# Side-chain recognition between a minibinder and bacterial guanylate kinase

A surface that mixes hydrophobic side chains, an exposed strand edge and clustered carboxylates asks a binder to pack, pair and complement charge all at once. The site considered here, on a bacterial guanylate kinase, posed that problem to a 94-residue minibinder.

Target sequence: MITDDKGRLFVISGPSGAGKGTVCDRIRELLPQAVFSVSATTRPPRNGEKDGEHYFFVSKSRFEQMINDGALLEYDRHFGNYYGTPKKFVVERLCEGKDVILEIDVAGALQVKENYPDCRLIFLAPPSIEALKERLKKRNSESDEQIAERLARVEKETANLNRYDYVVINDRLDKAVEEIIEILNSRR

Starting binder sequence: SEEEREFDRNVERYAKLFEEEMAKRGAKLLKAEIKKVGDERELLLIFRSKEGEIIRILFLFIPSKNGIIIAGVKSNLDPRILFQVIINAMIKLR

Predicted complex (target, then binder):
């Protein structure tokens, strides 16, 4: 019975290059019933992306209306494009007693925690700064300046470690995924 | 139970690994205390830094097939250093 039937909000976050996407893809494979929120963005869809599945692709004016209406749990802007989490889907699933997972960057995660203190933040950490640098250098489409900027951002993002409810080190994909699933299944 | 004993052993191993990492940075362990809180464990570590400052770290753990999962950390230690020490200790635990 009881007033504690509401679902729990989980946020999987961490610095760029820590492997959030790969971890979340594996979780979707292993837990097909898991509810992930679909983000909204103003960037155009890439090859193979489908509206309502990968993102809700919206215009800039529509996104700004969503901001003004308070329709987003969090949002951020990256290189001229907005990204954000629509509030309605998340709130409705939580009210149905379903747990919801957000896959978002650190700035968004901290916004969610500020507005929803009961959410469970999971920080996905790389195995070291050196390992992260090697992963970023293998992305051959970026300049040295872009790589340096991303590394500086990683250092800033790790400064907020004490604000996370869980810390999972992604040194082995299979182990990180198993630990996150254990967190999702805990009664904490 | 054997699972509970293994969890306790992993928390103790983590505490030793964390101490070793801090010692590389000149910090001396003053106190280590493990407290059972239901199915969870609290680990309090107190160090004196190389500069003489008192460093407090409080961990909360839940059990995992991989040993332990950090379910919270509070500290006055520089977050960048804390991050590196946590990573190094956790990787060695696995």
């Amino acid at each position: 019975m009881i007033t504690d039937d509401k679902g729990r909000l989980f946020v999987i976050s961490g610095p760029s290059g820590a492997g959030k996407g790969t971890v979340c893809d594996r979780i979707r494979e292993l837990l097909p019933q898991a509810v992930f929120s679909v983000s909204a963005t103003t960037r155009p869809p890439r090859n193979g992306e489908k509206d309502g599945e990968h993102y809700f692709f919206v215009s800039k004016s529509r996104f700004e209306q969503m901001i003004n209406d308070g329709a987003l749990l969090e949002y951020d802007r990256h290189f001229g494009n907005y990204y954000g989490t629509p509030k309605k889907f998340v709130v409705e699933r939580l009210c149905e007693g379903k747990d919801v997972i957000l896959e978002i960057d650190v700035a968004g995660a901290l916004q969610v925690k500020e507005n929803y203190p009961d959410c469970r933040l999971i920080f996905l950490a790389p195995p070291s700064i050196e390992a992260l640098k090697e992963r970023l250098k293998k992305r051959n489409s970026e300049s040295d300046e872009q790589i340096a900027e991303r590394l500086a951002r990683v250092e800033k993002e790790t400064a907020n470690l004490n604000r996370y409810d869980y810390v999972v080190i992604n040194d082995r994909l299979d182990k990180a995924v198993e630990e996150i699933i254990e967190i999702l299944n805990s009664r904490r | 139970s054997e699972e509970e004993r293994e969890f306790d052993r992993n928390v103790e191993r983590y505490a030793k690994l964390f101490e070793e990492e801090m010692a590389k940075r000149g910090a001396k362990l003053l106190k280590a205390e493990i407290k059972k809180v239901g199915d969870e464990r609290e680990l309090l570590l107190i160090f004196r830094s190389k500069e003489g400052e008192i460093i407090r770290i409080l961990f909360l753990f839940i059990p995992s097939k991989n040993g332990i999962i950090i379910a919270g950390v509070k500290s006055n230690l520089d977050p960048r250093i804390l991050f590196q020490v946590i990573i190094n200790a956790m990787i060695k635990l696995r």

In the starting complex, the binder's fourth strand paired with the target backbone at D165 and V167. Its second helix lay across a largely nonpolar patch that included target F123, A125, P127, L161 and I169, while a loop and the C-terminal residue met the acidic target residues D171, E178, E179 and E182.

All structures, and every gain, loss or lack of effect described, were estimated by computation and not measured. Each variant was made by mutating the running best binder and was compared with it.

1. The mutation A71K replaced an alanine in the fourth strand that rested against target Y166 and hydrogen-bonded through its backbone to target R188. Predicted affinity increased, and the variant became the running best. The lysine still lay against Y166, but the backbone bond was gone, as was a salt bridge from binder E40 to R188. A longer side chain may have covered the tyrosine better, although the contacts alone did not explain the gain.

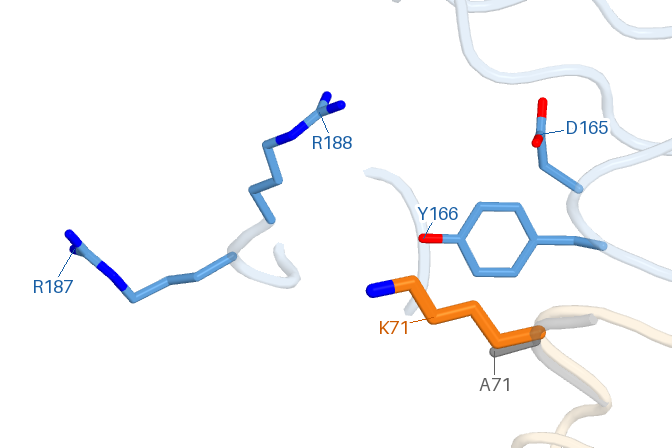
A71K near target D165, Y166 and R188, with the old side chain in gray, the new one in orange and target residues in blue. Throughout, dashed lines are the polar contacts of just the one model drawn; only those that persist from model to model count as bonds in the text.

2. K71P/R80F changed both the lysine on target Y166 and a helix arginine that formed a salt bridge with target E155. The modelled interface deteriorated sharply. P71 touched target Y166 and R188, and F80 lay against target I129, E155 and T158. Proline lacks a backbone NH and fits poorly within a strand, making it a plausible culprit, though the pair did not separate the two effects.

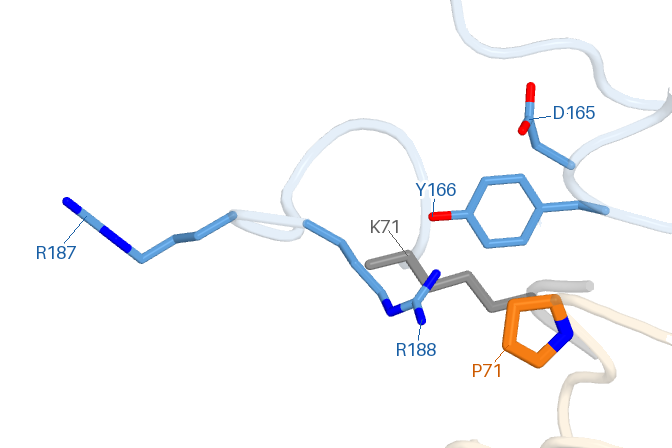
K71P beside target D165, Y166, R187 and R188.

3. In I62F/F83W, the original isoleucine only grazed target Y166 and I183, whereas the phenylalanine sat among target F123, A125, I129, T158 and L161. The pair was predicted to be harmful. F62 made fuller contact with its two neighbours, but W83 lost F123 and T158 while picking up target P126. The indole may have been too large to settle into this hollow.

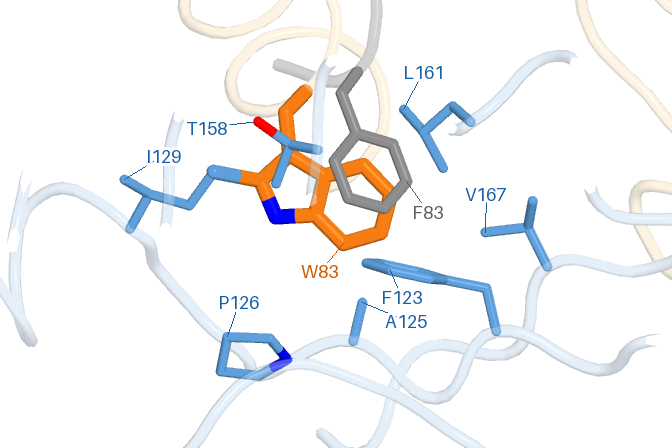
F83W among target F123, A125, P126, I129, T158 and L161.

4. S64N/K71W altered a serine hydrogen-bonded to target E182, together with the lysine on target Y166. By the model, this variant was far less likely to bind. It could not be placed reliably on the target, so no new contacts could be read. Crowding by tryptophan and loss of the serine's bond were both possible causes.

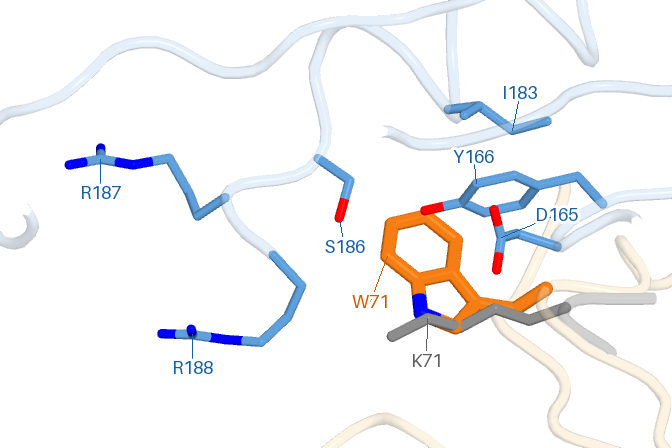
K71W with target D165, Y166, I183 and R188.

5. L82D/R94G removed a leucine touching target L161 and the terminal arginine, which bonded to the backbone of target I169 and formed salt bridges with target D171 and E179. Predicted affinity was about the same, and the running best was retained. D82 had no lasting partner, but the G94 backbone bonded to target K175, and binder Q84 gained a bond to the backbone of target I129. These additions may have offset the lost contacts.

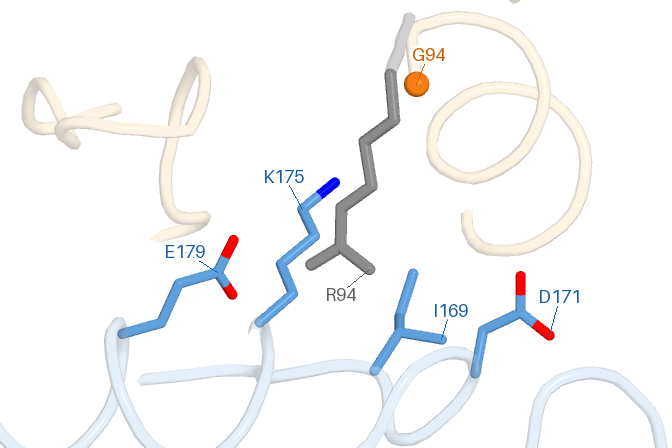
R94G near target I169, D171, K175 and E179.

6. The same arginine was exchanged in I69M/R94L, along with a strand isoleucine lying against target E179 and I183. Predicted affinity decreased greatly. M69 kept both neighbours, while L94 made no consistent contact. Because the glycine variant had tolerated losing the arginine, missing salt bridges seemed an incomplete explanation; the lack of a substitute contact at the terminus, or methionine's flexibility, may have added to the cost.

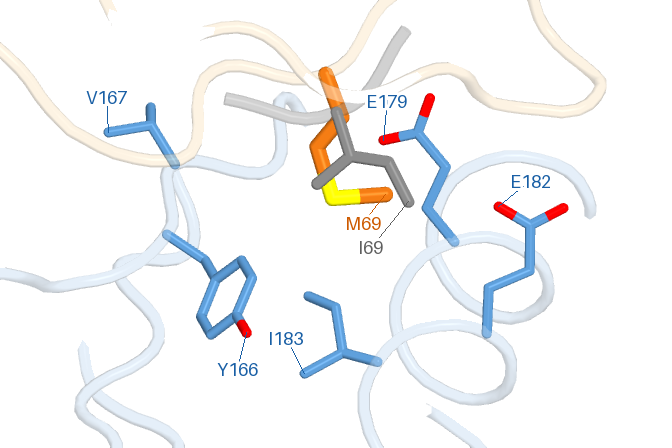
I69M with target Y166, E179, E182 and I183.

7. K71I/I87V replaced the lysine on target Y166 and shortened a helix isoleucine that touched target P127, I129 and I169. The combination was predicted to diminish binding severely. No dependable bound arrangement emerged, so contacts could not show which mutation was responsible.

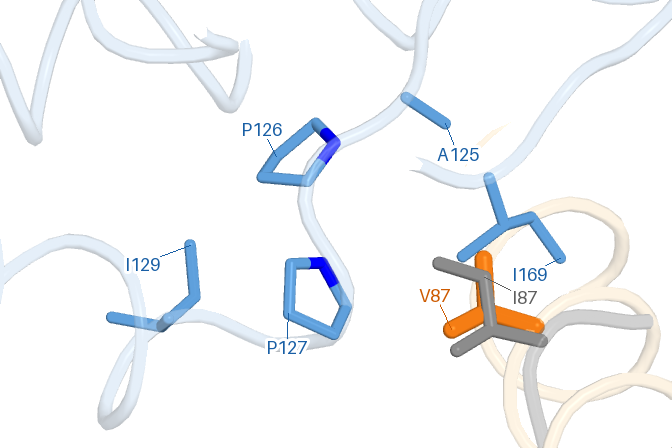
I87V facing target A125, P127, I129 and I169.

8. S64N/R94N put asparagine in place of both the serine bonded to target E182 and the arginine bridging target D171 and E179. The modelled interface deteriorated markedly. N64 merely brushed the target helix, and N94 rested on target K175 without salt bridges. Binder K65 and N66 also lost their hydrogen bonds to target E182 and E179, respectively, suggesting that the polar network around the loop had loosened.

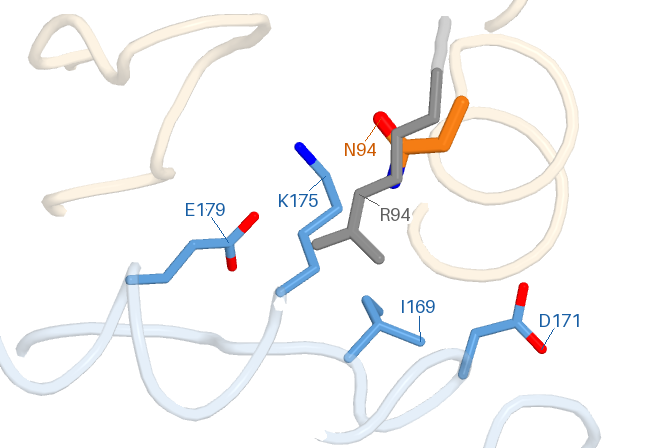
R94N beside target I169, D171, K175 and E179.

9. K65H/R94N combined that same replacement of the bridging arginine with mutation of a loop lysine salt-bridged to target E178. The variant was less likely to bind, by the model. H65 turned to target E182, touching it and hydrogen-bonding to it, and N94 again lay on target K175. Giving up two positive charges beside an acidic surface probably cost more than these contacts returned.

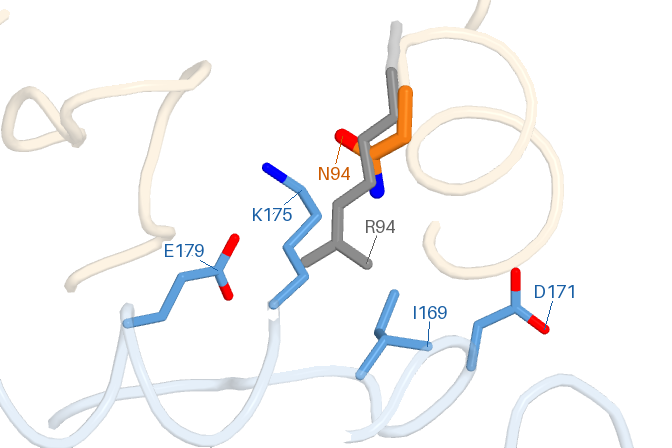
R94N and the surrounding target residues I169, D171, K175 and E179.

10. L60T/R80F changed a third-strand leucine that had no persistent target contact, and the arginine paired with target E155. The modelled interface improved, and both mutations were carried forward. T60 stayed out of contact, while F80 spread over target I129, E155 and T158, and binder Q84 gained contact with I129. Burying this surface under a ring may have been worth more than an exposed salt bridge, although T60 could have acted through the binder's fold. The result also pointed to proline as the liability in variant 2.

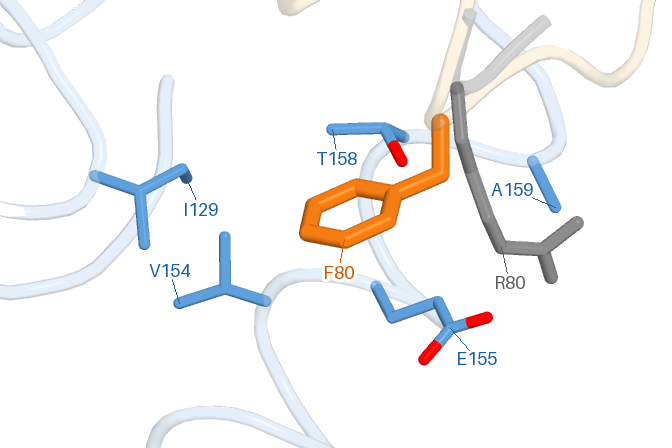
R80F against target I129, V154, E155 and T158.

11. P79R/I91S altered both ends of the second helix, where proline touched target A159 and isoleucine touched target P127, I169 and D171. Predicted affinity decreased. R79 hydrogen-bonded to target N162 and the A159 backbone, and S91 to the P127 backbone. However, binder L82 left target L161 and binder R94 lost its salt bridge to D171, so the new bonds may have come at the expense of the helix's seating.

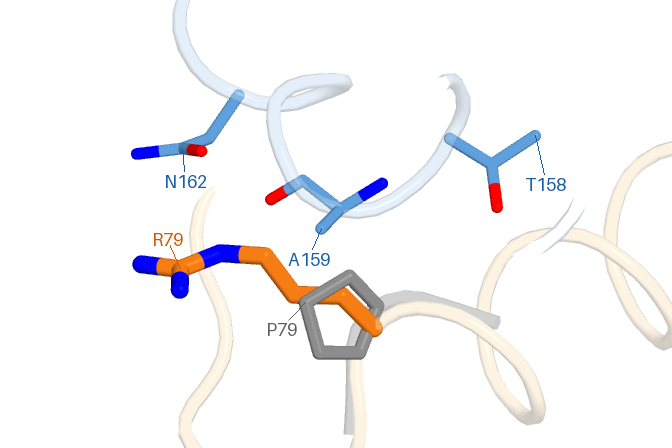
P79R near target T158, A159 and N162.

12. F83L/I87V trimmed two helix residues, the phenylalanine on target F123, A125 and T158 and the isoleucine on target A125, P127 and I169. The pair was predicted to boost binding and joined the running best. L83 kept the ring's partners and added target L161, while V87 retained P127 and I169. Smaller hydrophobic side chains plausibly let the helix fit more comfortably, though neither could be credited alone. The presence of valine here shifted suspicion in variant 7 toward K71I.

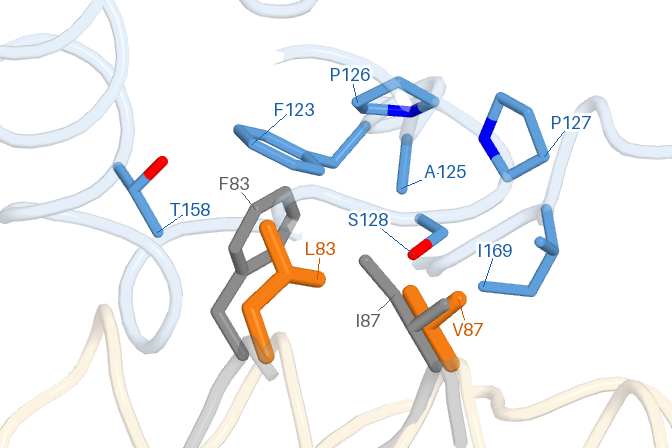
F83L and I87V with target F123, A125, P127, T158 and I169.

13. The single mutation I70R replaced a strand residue that both paired with the backbone of target V167 and packed against that valine. It was predicted to be very harmful. The backbone pairing survived and arginine added a hydrogen bond to the V167 backbone, but the packing disappeared, and binder N66 lost its hold on target K175. A charged group was probably a poor substitute for nonpolar cover beside the paired strands.

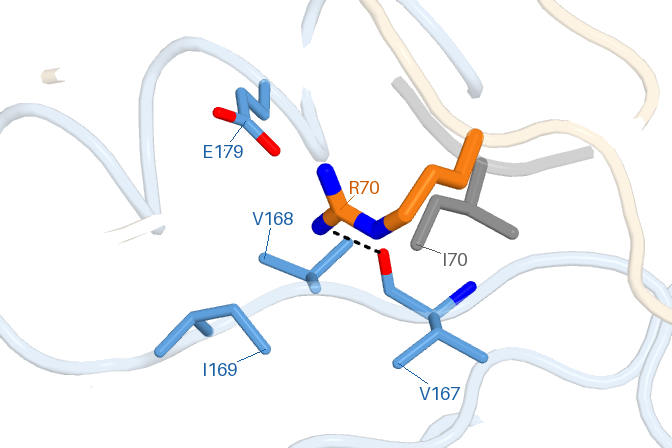
I70R alongside target V167, V168, I169 and E179.

14. K71R/I91S exchanged the lysine on target Y166 and the isoleucine that now touched target P127 and D171. The changes were predicted to be harmless but offered no clear gain, and were not kept. R71 still lay on Y166, and S91 hydrogen-bonded to D171. One long side chain apparently stood in for another, while the serine's bond may have compensated for lost packing.

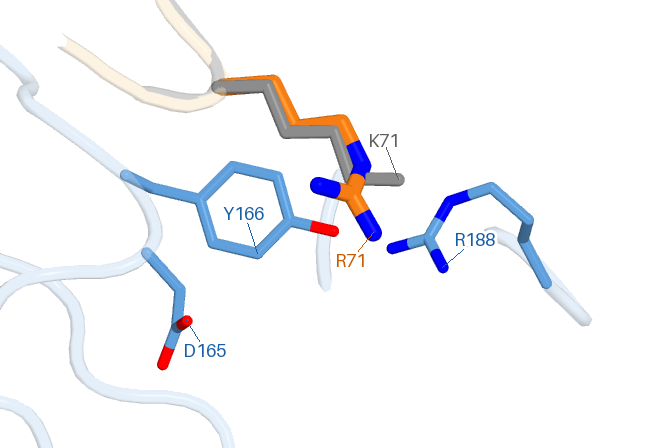
K71R next to target D165, Y166 and R188.

15. V73Y enlarged a fourth-strand valine in contact with target L161. By the model, binding became less likely. The tyrosine touched target L161 and N162 and hydrogen-bonded to their backbone, but binder L82 lost L161 and binder L83 lost target A125. The ring seemed to win its contacts by disturbing those of the neighbouring helix.

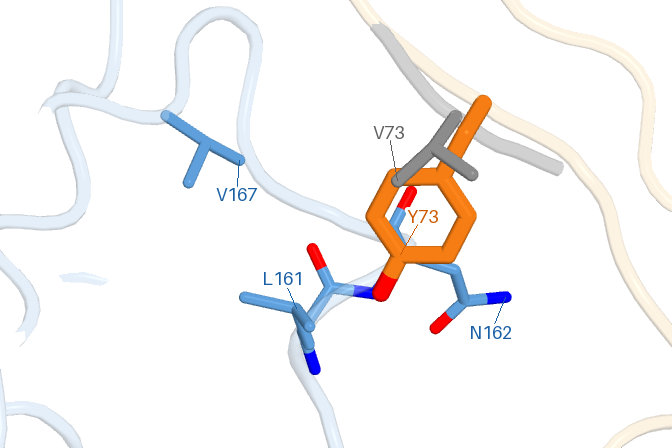
V73Y with target L161, N162 and V167.

16. L83S/R94P replaced the leucine nestled among target F123, A125, T158 and L161, and the arginine bridging target D171 and E179. A large decrease in predicted affinity followed. S83 reached only T158 and L161, and P94 had no stable partner. The small polar serine probably left the hydrophobic hollow underfilled, while the terminus supplied nothing in return.

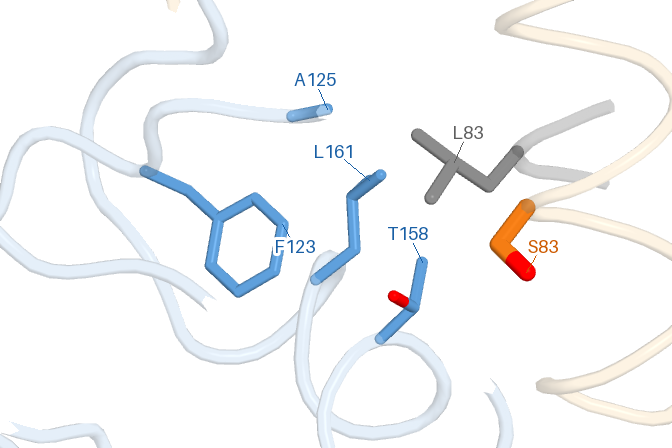
L83S among target F123, A125, T158 and L161.

17. Y14F/K71N changed a first-helix tyrosine with no regular target contact, and the lysine on target Y166. Predicted binding was essentially unchanged, so the running best stood. F14 remained out of contact, N71 touched Y166, and binder G72 paired with the backbone of target D165. Positive charge therefore appeared unnecessary at binder position 71.

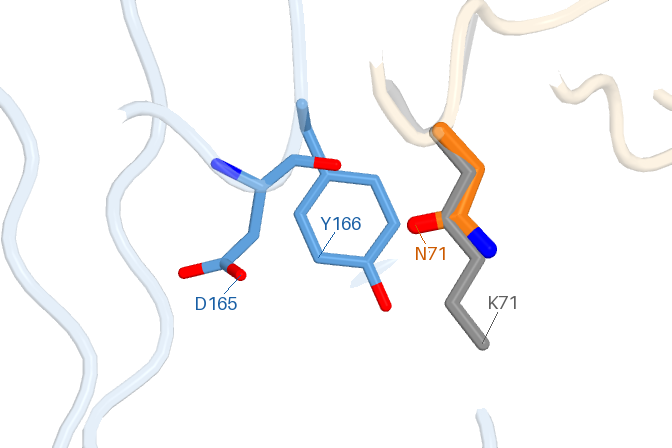
K71N beside target D165 and Y166.

18. K35R/P63A altered residues in the first and third strands, neither of which consistently touched the target. The predicted effect was neutral, and the mutations were not adopted. Neither new side chain engaged the target, which probably explained the indifference, although the backbone bond between binder G72 and target D165 appeared again.

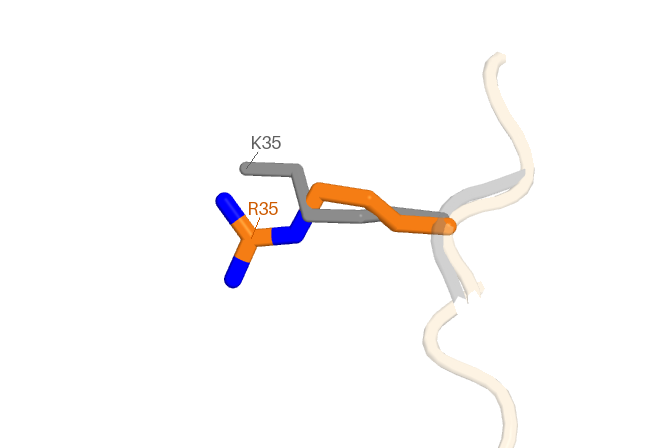
K35R, with no target residue near enough to be drawn.

The best design overall was variant 12, which carried L60T/A71K/R80F/F83L/I87V. Its predicted binding was far better than that of the starting design, and its interface was modelled with confidence.

Final binder sequence: SEEEREFDRNVERYAKLFEEEMAKRGAKLLKAEIKKVGDERELLLIFRSKEGEIIRILFTFIPSKNGIIIKGVKSNLDPFILLQVIVNAMIKLR

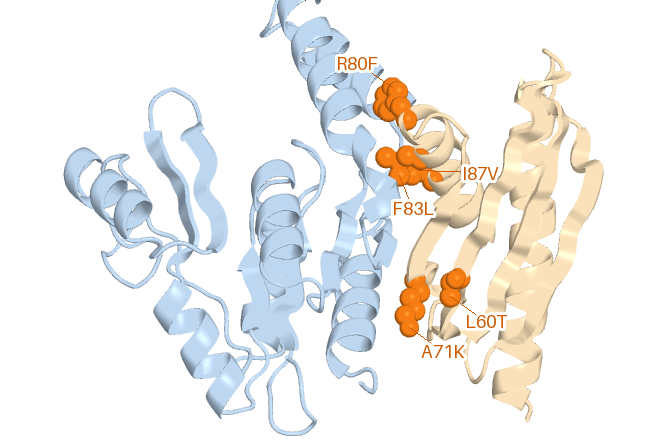
The whole final complex, with the target in pale blue, the binder in pale orange and side chains that differ from the start as orange spheres.

Taken together, the predictions favored a closely fitted hydrophobic helix beside a paired strand. On the binder's helix, the preferred combination placed an aromatic ring at position 80 over target I129 and E155, leucine at 83 against target F123, A125, T158 and L161, and valine at 87 on target P127 and I169. On the strand, they favored nonpolar I70 against target V167 and compact V73 against target L161, with I69 resting on target E179 and I183. Binder position 71 accepted lysine, arginine or asparagine against target Y166, suggesting a preference for a flexible side chain with a polar end.

At the acidic edge, the favored design kept binder S64 and K65 against target E182 and E178, and binder R94 between target D171 and E179, although one variant with a terminal glycine did about as well as its parent. The predictions argued most directly against arginine at binder position 70 and tyrosine at 73, both tested alone. Paired mutations also cautioned, less conclusively, against tryptophan or serine at 83, asparagine at 64, and proline or bulky hydrophobic residues at 71. Extra hydrogen bonds brought no predicted gain when they came at the cost of existing nonpolar packing.